A proline at the end of an arginine-rich stretch of loop marks this site on a polyprenyl synthetase family protein from Pseudomonadota. The design facing it is a helical minibinder of 65 residues. Every structure and binding effect here is computed, not measured.

Target sequence: MSADRNGPGDSPGRSRHQPDAIVARVNSVLEQHLKCHECKATRLHQALQYAVFNGGKRLRPLLVHAAGRALDISPELLDAPASAVELIHCYSLVHDDLPAMDDDDLRRGRPTLHLAYDEATAILTGDALQALAFQILGEHPALDRAEAARGRMIAILSRACGVDGMAGGQALDLSYEGKQPGIAELEAMYCQKTGALIRAAVTMPCALRPELEQTDGRTLARFGDCIGLAFQIRDDVLDVEGKTEVIGKPQGADQARNKPTWPALRSVEAANQRIDELVDEARSCLDRLGHNTDSLAWLATRMVNREF

Starting binder: MSLEEQVEAVKAYAREVLRESEEKGDAKAASRMRQMLHALSEEDDQTLRTMVLPAIWYMERVRRR

The two are predicted to dock like this:
Amino acid sequence: MSADRNGPGDSPGRSRHQPDAIVARVNSVLEQHLKCHECKATRLHQALQYAVFNGGKRLRPLLVHAAGRALDISPELLDAPASAVELIHCYSLVHDDLPAMDDDDLRRGRPTLHLAYDEATAILTGDALQALAFQILGEHPALDRAEAARGRMIAILSRACGVDGMAGGQALDLSYEGKQPGIAELEAMYCQKTGALIRAAVTMPCALRPELEQTDGRTLARFGDCIGLAFQIRDDVLDVEGKTEVIGKPQGADQARNKPTWPALRSVEAANQRIDELVDEARSCLDRLGHNTDSLAWLATRMVNREF
Amino acid sequence: MSLEEQVEAVKAYAREVLRESEEKGDAKAASRMRQMLHALSEEDDQTLRTMVLPAIWYMERVRRR
């Protein structure tokens, strides 16, 4: 457990509860944005809260704040991008669970929104959450003194969730149902579907330090790409190992045939080797940043179960 | 009614639906109730407040099948 601290030279004396404080901040800011004192569409308003307060660990907001720490940006300036990226993430979960998409009844033991409410409400919830994310970036008072940063953050996030990012990645994922893409195609899809939003999370703070976009900004982008891909490959490995351990065999037939995963295309051993390669590159990124990278290292460790 | 009392009532209802599903041999419904009971035990208060009514609405649908 002492290895979990991972930064004996970290001078601020921040407790191991620092992530808890950031998560509490993120949840408080999200709660404020989701208040509606005069809303007539009360059922939709309830559904928005259901979608956002879903037990999520706020990984993407934590990445926003960790990148901001590496750039010496105060938390107040990060509230808008942290909230916005999380709202995009939440909308994607609601839409992905729909019958036309993944057709799921439960998510982490909770009824999916379309079963708790209905399909129309689920569609409208995703629509409203996406609009709210960009409304926050455009209107948040903390960014009033940083108008250029608003425009940049909106550009980063909209590209990350659009046809060349998350939505395009989901379309590719659906197109591979019942097929076997090559490993390079699978990784490209992972980078869009999952990785694009993670990359946006670590790069949106750079809009507040435009002089660093071509240096630290590029390094953060590469770090996000590496960790995002490794995170998804690790999820695939854990899924294979969890199902094998619990049931003994069901992962072989249905999941390999319906949806290709990284270990299914090669092996668990090769998947772990690929994760190690991505982790080595991510460590190099943290070395190049060289400043206040303790939070990024901590998050990366938890995301991919490797030391940073 | 306190949140804790509401959550316990929802869990009691989920256990009832679980028993019914097992008696009918509905393995999917039983698995889903077990997953929901786990989530109701593990989630924080903010998440639980959003779950109380939706969990009941979902379980009503399961029982009507």

At the outset, the binder's second helix lies along the target loop from Asp105 to Pro111. Its third helix meets that loop too, and reaches the target around Tyr50 and Leu115. Each variant is compared with the baseline, the best design so far.

Q: Could you tell me how predicted binding shifts, if at all, with M36L/M51L?

A: It hardly shifts, so the baseline stays. On the binder's second helix, Met36 rests against target Pro111, which the shorter leucine only grazes. On the third, Leu51 keeps methionine's contact with target Arg110 and adds Tyr50. Both changes preserve hydrophobic character, and the loss and gain may offset each other.

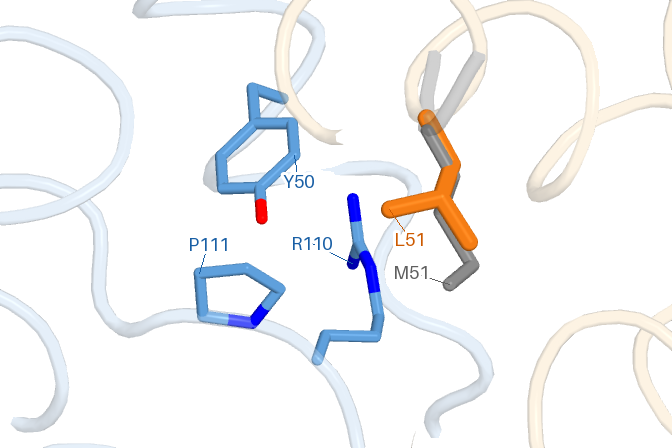
M51L beside target Tyr50, Arg110 and Pro111, with the old side chain gray, the new one orange and target residues blue. The close-ups each come from a single predicted structure, whose polar contacts are dashed; the discussion ignores those that don't recur across predictions.

Q: Consider A39R/A55G. Does it raise, lower or preserve predicted binding?

A: It lowers it sharply, and the variant cannot be placed reliably on the target. Binder Ala39 sits against target Gly109, where a long arginine may lack room and be repelled by neighboring arginines. Binder Ala55 only brushes target Pro111, but glycine could loosen the third helix. Either change may be responsible.

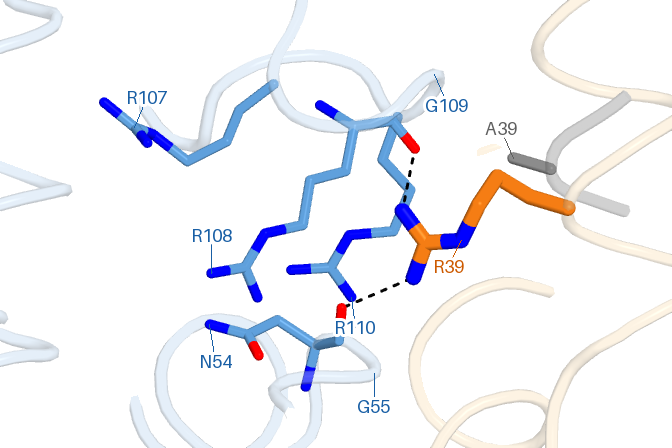
A39R with target Arg107, Arg108, Gly109 and Arg110.

Q: I would be grateful for your help: is Q35H/Q46W expected to bind better than the baseline?

A: No, it is a poorer predicted binder. In the baseline, Gln35 touches target Leu106, and Gln46 on the third helix touches target Phe53. Rigid rings may fit less easily than flexible glutamines, but the variant's placement is too uncertain to tell.

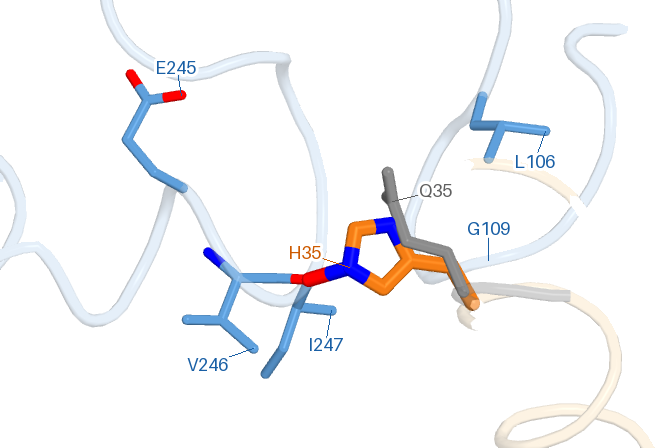
Q35H near target Leu106, Gly109 and Val246.

Q: How does modelled binding shift with Q35K/T50V?

A: It stays about level, and neither change is kept. Binder Lys35 leans on target Leu106 as glutamine did. Binder Val50 lacks the hydroxyl that threonine used to hydrogen-bond to the backbone of target Phe53, yet touches that residue, Gln49 and Tyr50. Elsewhere, binder Tyr58 and Arg61 lose their packing with target Leu106 and Leu115, respectively. The hydrogen bond appears dispensable in this setting.

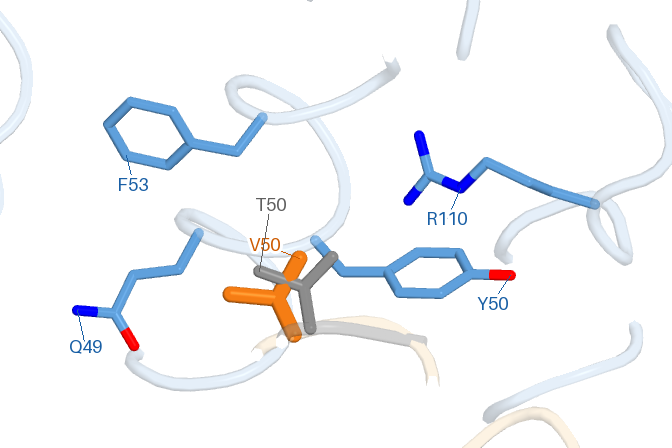
T50V among target Gln49, Tyr50, Phe53 and Arg110.

Q: Take A39V/Q46M. Is binding predicted to rise, fall or hold?

A: It holds, leaving the baseline in place. Binder Val39 retains the contact with target Gly109, suggesting room for a little more than alanine. Binder Met46 stays against target Phe53 and also reaches Glu31, without an evident net benefit.

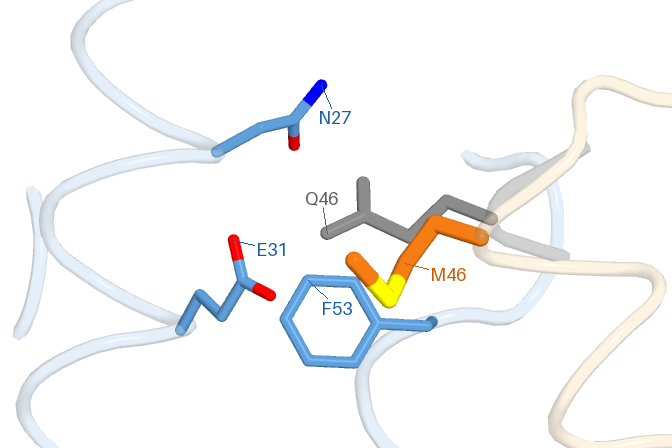
Q46M with target Asn27, Glu31 and Phe53.

Q: Could you check whether Q35E/Y58A is a better predicted binder than the baseline?

A: It is a far poorer one, with no dependable bound arrangement. Tyr58, on the binder's third helix, spans target Leu106, Pro111 and Leu115, a hydrophobic patch that alanine is probably too small to cover. Binder Glu35 also brings a charge beside target Leu106 and may share the blame.

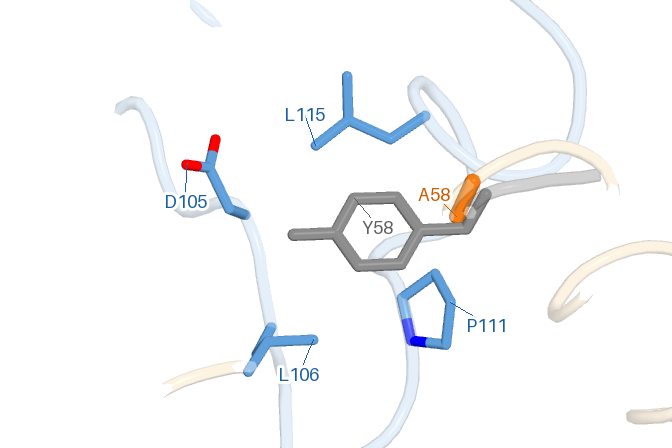
Y58A facing target Asp105, Leu106, Pro111 and Leu115.

Q: Which way, if any, does predicted binding shift with R32N/T47V?

A: It shifts strongly upward, and this variant becomes the baseline. On the second helix, Asn32 replaces arginine's salt bridge to target Asp105 with a hydrogen bond and still touches Leu106, while binder Lys28 takes up a salt bridge to that aspartate. On the third, Val47 keeps threonine's contacts with target Asn54 and Arg110 but gives up Phe53 and Gly55, including a backbone hydrogen bond to the latter. Binder Tyr58 slips off target Leu106.

Valine may suit the nonpolar stem of target Arg110 better than threonine does, but neither change can be credited alone.

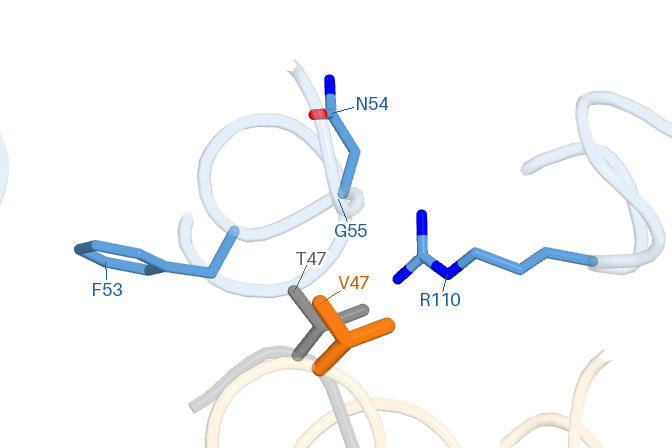
T47V beside target Phe53, Asn54, Gly55 and Arg110.

Q: Consider E23A/M59I. Does it raise, lower or preserve computed binding?

A: It raises it, so both changes join the baseline. Neither position 23 on the first helix nor 59 on the third holds a stable target contact, before or after, so the effect is presumably indirect, perhaps through how the helices settle. Binder Pro54 gains contact with target Pro111 and Ala116, and binder Tyr58 now hydrogen-bonds to target Asp105. Meanwhile, binder Lys28 and Asn32 release that aspartate, and Gln35 eases away from target Leu106.

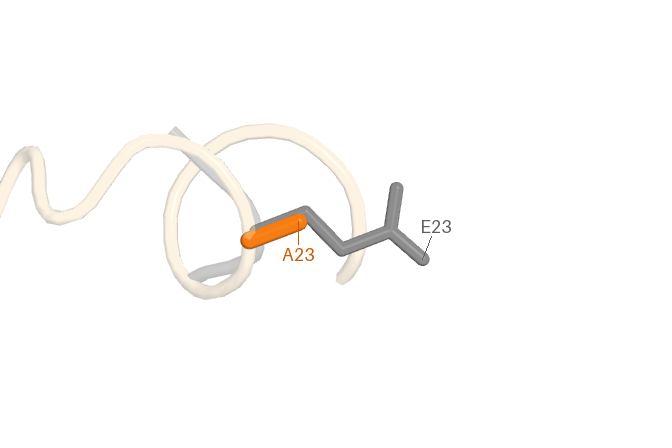
E23A, with the old binder laid onto the new pose and no target residue close enough to draw.

Q: Would you help me judge whether R19K/M51F is expected to bind better than the baseline?

A: It is expected to bind less well. Position 19, on the first helix, has no lasting target contact with either side chain. Binder Phe51 touches target Arg110 and Pro111 as methionine did, but the surrounding interface reverts. Binder Pro54 loses target Pro111 and Ala116, binder Tyr58 loses its hydrogen bond, and Lys28, Asn32 and Gln35 resume their earlier contacts. The stiff ring may nudge the binder out of position.

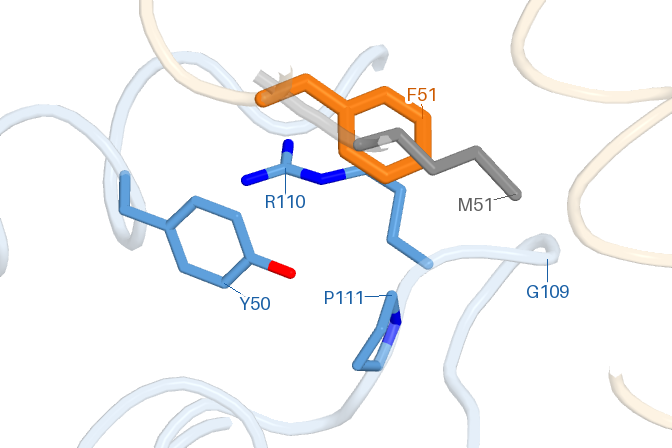
M51F with target Tyr50, Gly109, Arg110 and Pro111.

Q: Can you tell me how predicted binding shifts with V47S/Y58F?

A: It shifts downward. Binder Ser47 trades valine's packing against target Arg110 for hydrogen bonds and touches target Asn54. Binder Phe58 covers target Leu106, Pro111 and Leu115 but has no hydroxyl for Asp105. Again binder Pro54 loses its contacts while Lys28, Asn32 and Gln35 regain theirs. The missing hydroxyl, the missing valine or both could matter.

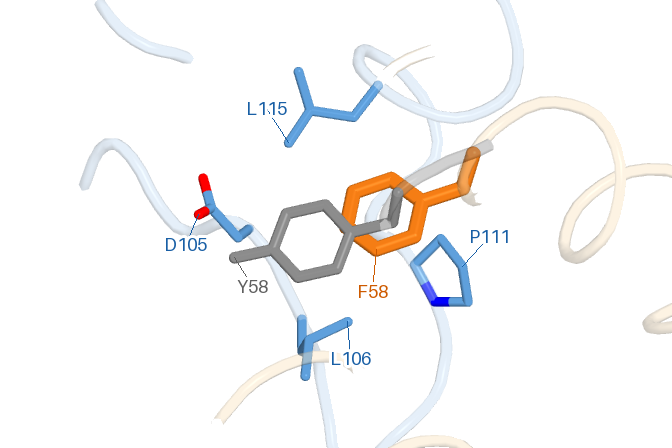
Y58F beside target Asp105, Leu106, Pro111 and Leu115.

Q: Take Q35Y/Y58E. Does modelled binding rise, fall or hold?

A: It falls steeply, and no trustworthy complex emerges. Glutamate at binder position 58 removes the ring from target Leu106 and Leu115 and would put a like charge near Asp105. Binder Gln35 only skims target Leu106 and Gly109, though a bulky tyrosine there could add crowding.

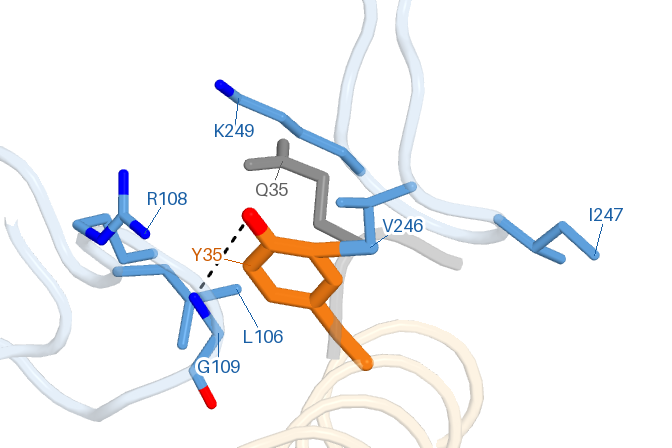
Q35Y near target Leu106, Arg108, Gly109 and Ile247.

Q: Please help me check A39E/P54V: is it a better predicted binder than the baseline?

A: No, it is much poorer, and its position on the target is unresolved. Glutamate may be too long for the spot where binder Ala39 meets target Gly109. Branched valine may also fail to reproduce the compact fit of binder Pro54 against target Pro111 and Ala116.

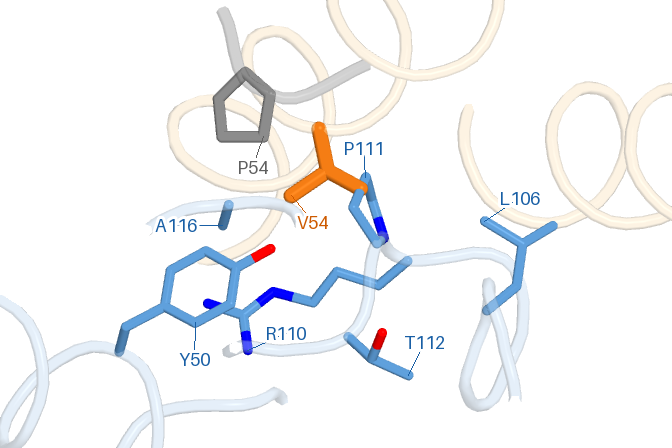
P54V, laid onto the earlier design's pose, with target Tyr50, Pro111 and Ala116.

Q: How, if at all, does computed binding shift with M36D/P54D?

A: It shifts far downward, without a credible placement. In the baseline, Met36 lies against target Leu106 and Pro111, and binder Pro54 against target Pro111 and Ala116. Burying aspartates on this nonpolar surface would probably strip water from their charges with little in return.

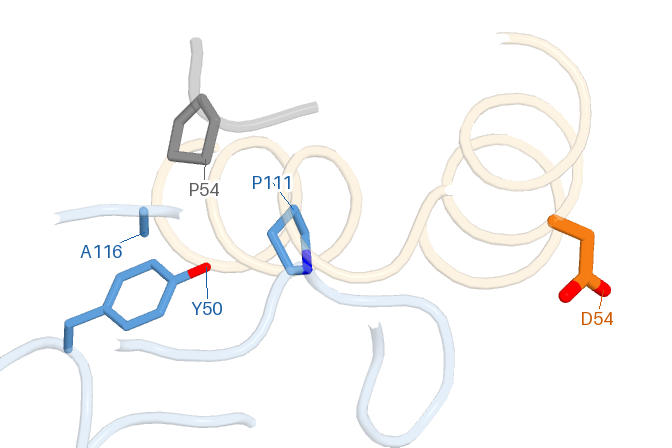
P54D, laid onto the earlier design's pose, beside target Tyr50, Pro111 and Ala116.

Q: Consider A39Q/Y58N. Does it raise, lower or preserve predicted binding?

A: It lowers it greatly, leaving the new contacts uncertain. Glutamine adds length where binder Ala39 approaches target Gly109. Asparagine is probably too short and polar to replace the binder's Tyr58 ring against target Leu106 and Leu115. Their effects cannot be separated.

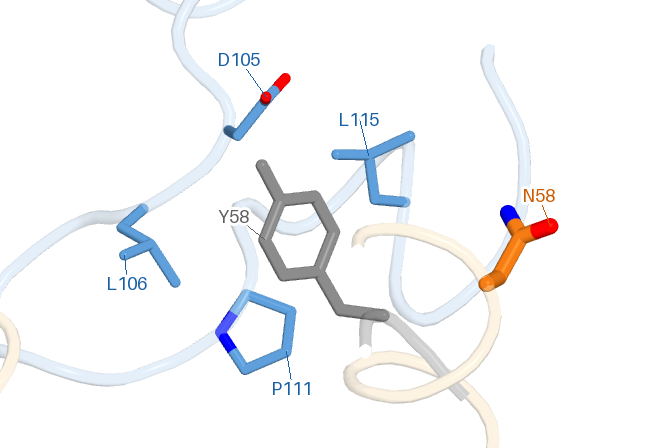
Y58N with target Asp105, Leu106, Pro111 and Leu115.

Q: I would welcome your view: is M36I/P54A expected to bind better than the baseline?

A: No, it is a poorer predicted binder. Binder Ile36 keeps target Leu106 but loses methionine's reach to Pro111. Binder Ala54 retains target Pro111 and Ala116 and adds Tyr50, while binder Gln35 returns to target Leu106. The lost reach or the missing proline ring may outweigh these additions, but the contacts do not settle it.

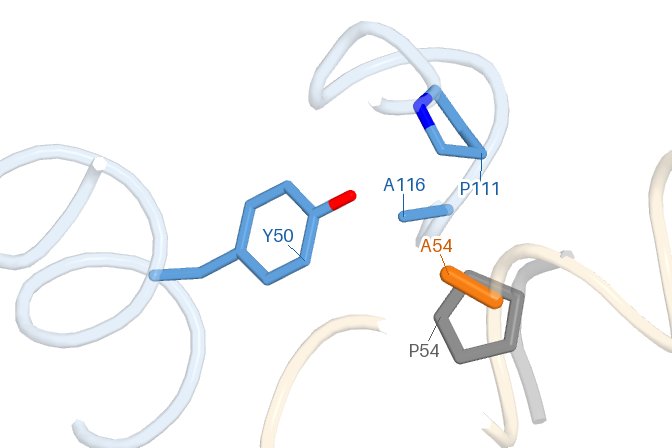
P54A among target Tyr50, Pro111 and Ala116.

The best design overall carries E23A/R32N/T47V/M59I and is predicted to bind far better than the start, with a confidently modelled interface.

Final binder: MSLEEQVEAVKAYAREVLRESEAKGDAKAASNMRQMLHALSEEDDQVLRTMVLPAIWYIERVRRR

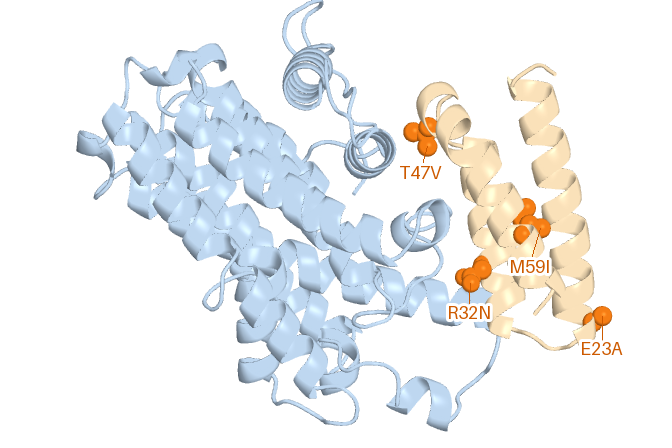
The whole final complex, with the target pale blue, the binder pale orange and side chains that differ from the start as orange spheres.

The predictions favor a binder that lays nonpolar side chains along the target loop: Met36 against target Leu106 and Pro111, Val47 and flexible Met51 against target Arg110, and compact Pro54 against target Pro111 and Ala116. At binder position 58 they favor tyrosine, whose ring covers target Leu106 and Leu115 while its hydroxyl reaches Asp105. Binder position 39 is best kept small opposite target Gly109.

Around this core, binder Asn32 touches target Leu106, binder Glu43 forms a salt bridge with target Arg108, and binder Thr50 meets target Tyr50 and hydrogen-bonds to Arg110. Away from the interface, the binder's Ala23 and Ile59 are favored as a pair.

Because every change came with a partner, these single-position preferences remain inferences. With that caution, the predictions favor avoiding long side chains at binder position 39, negative charge at 36 and 54, a rigid aromatic ring at 51, and loss of the ring at 58.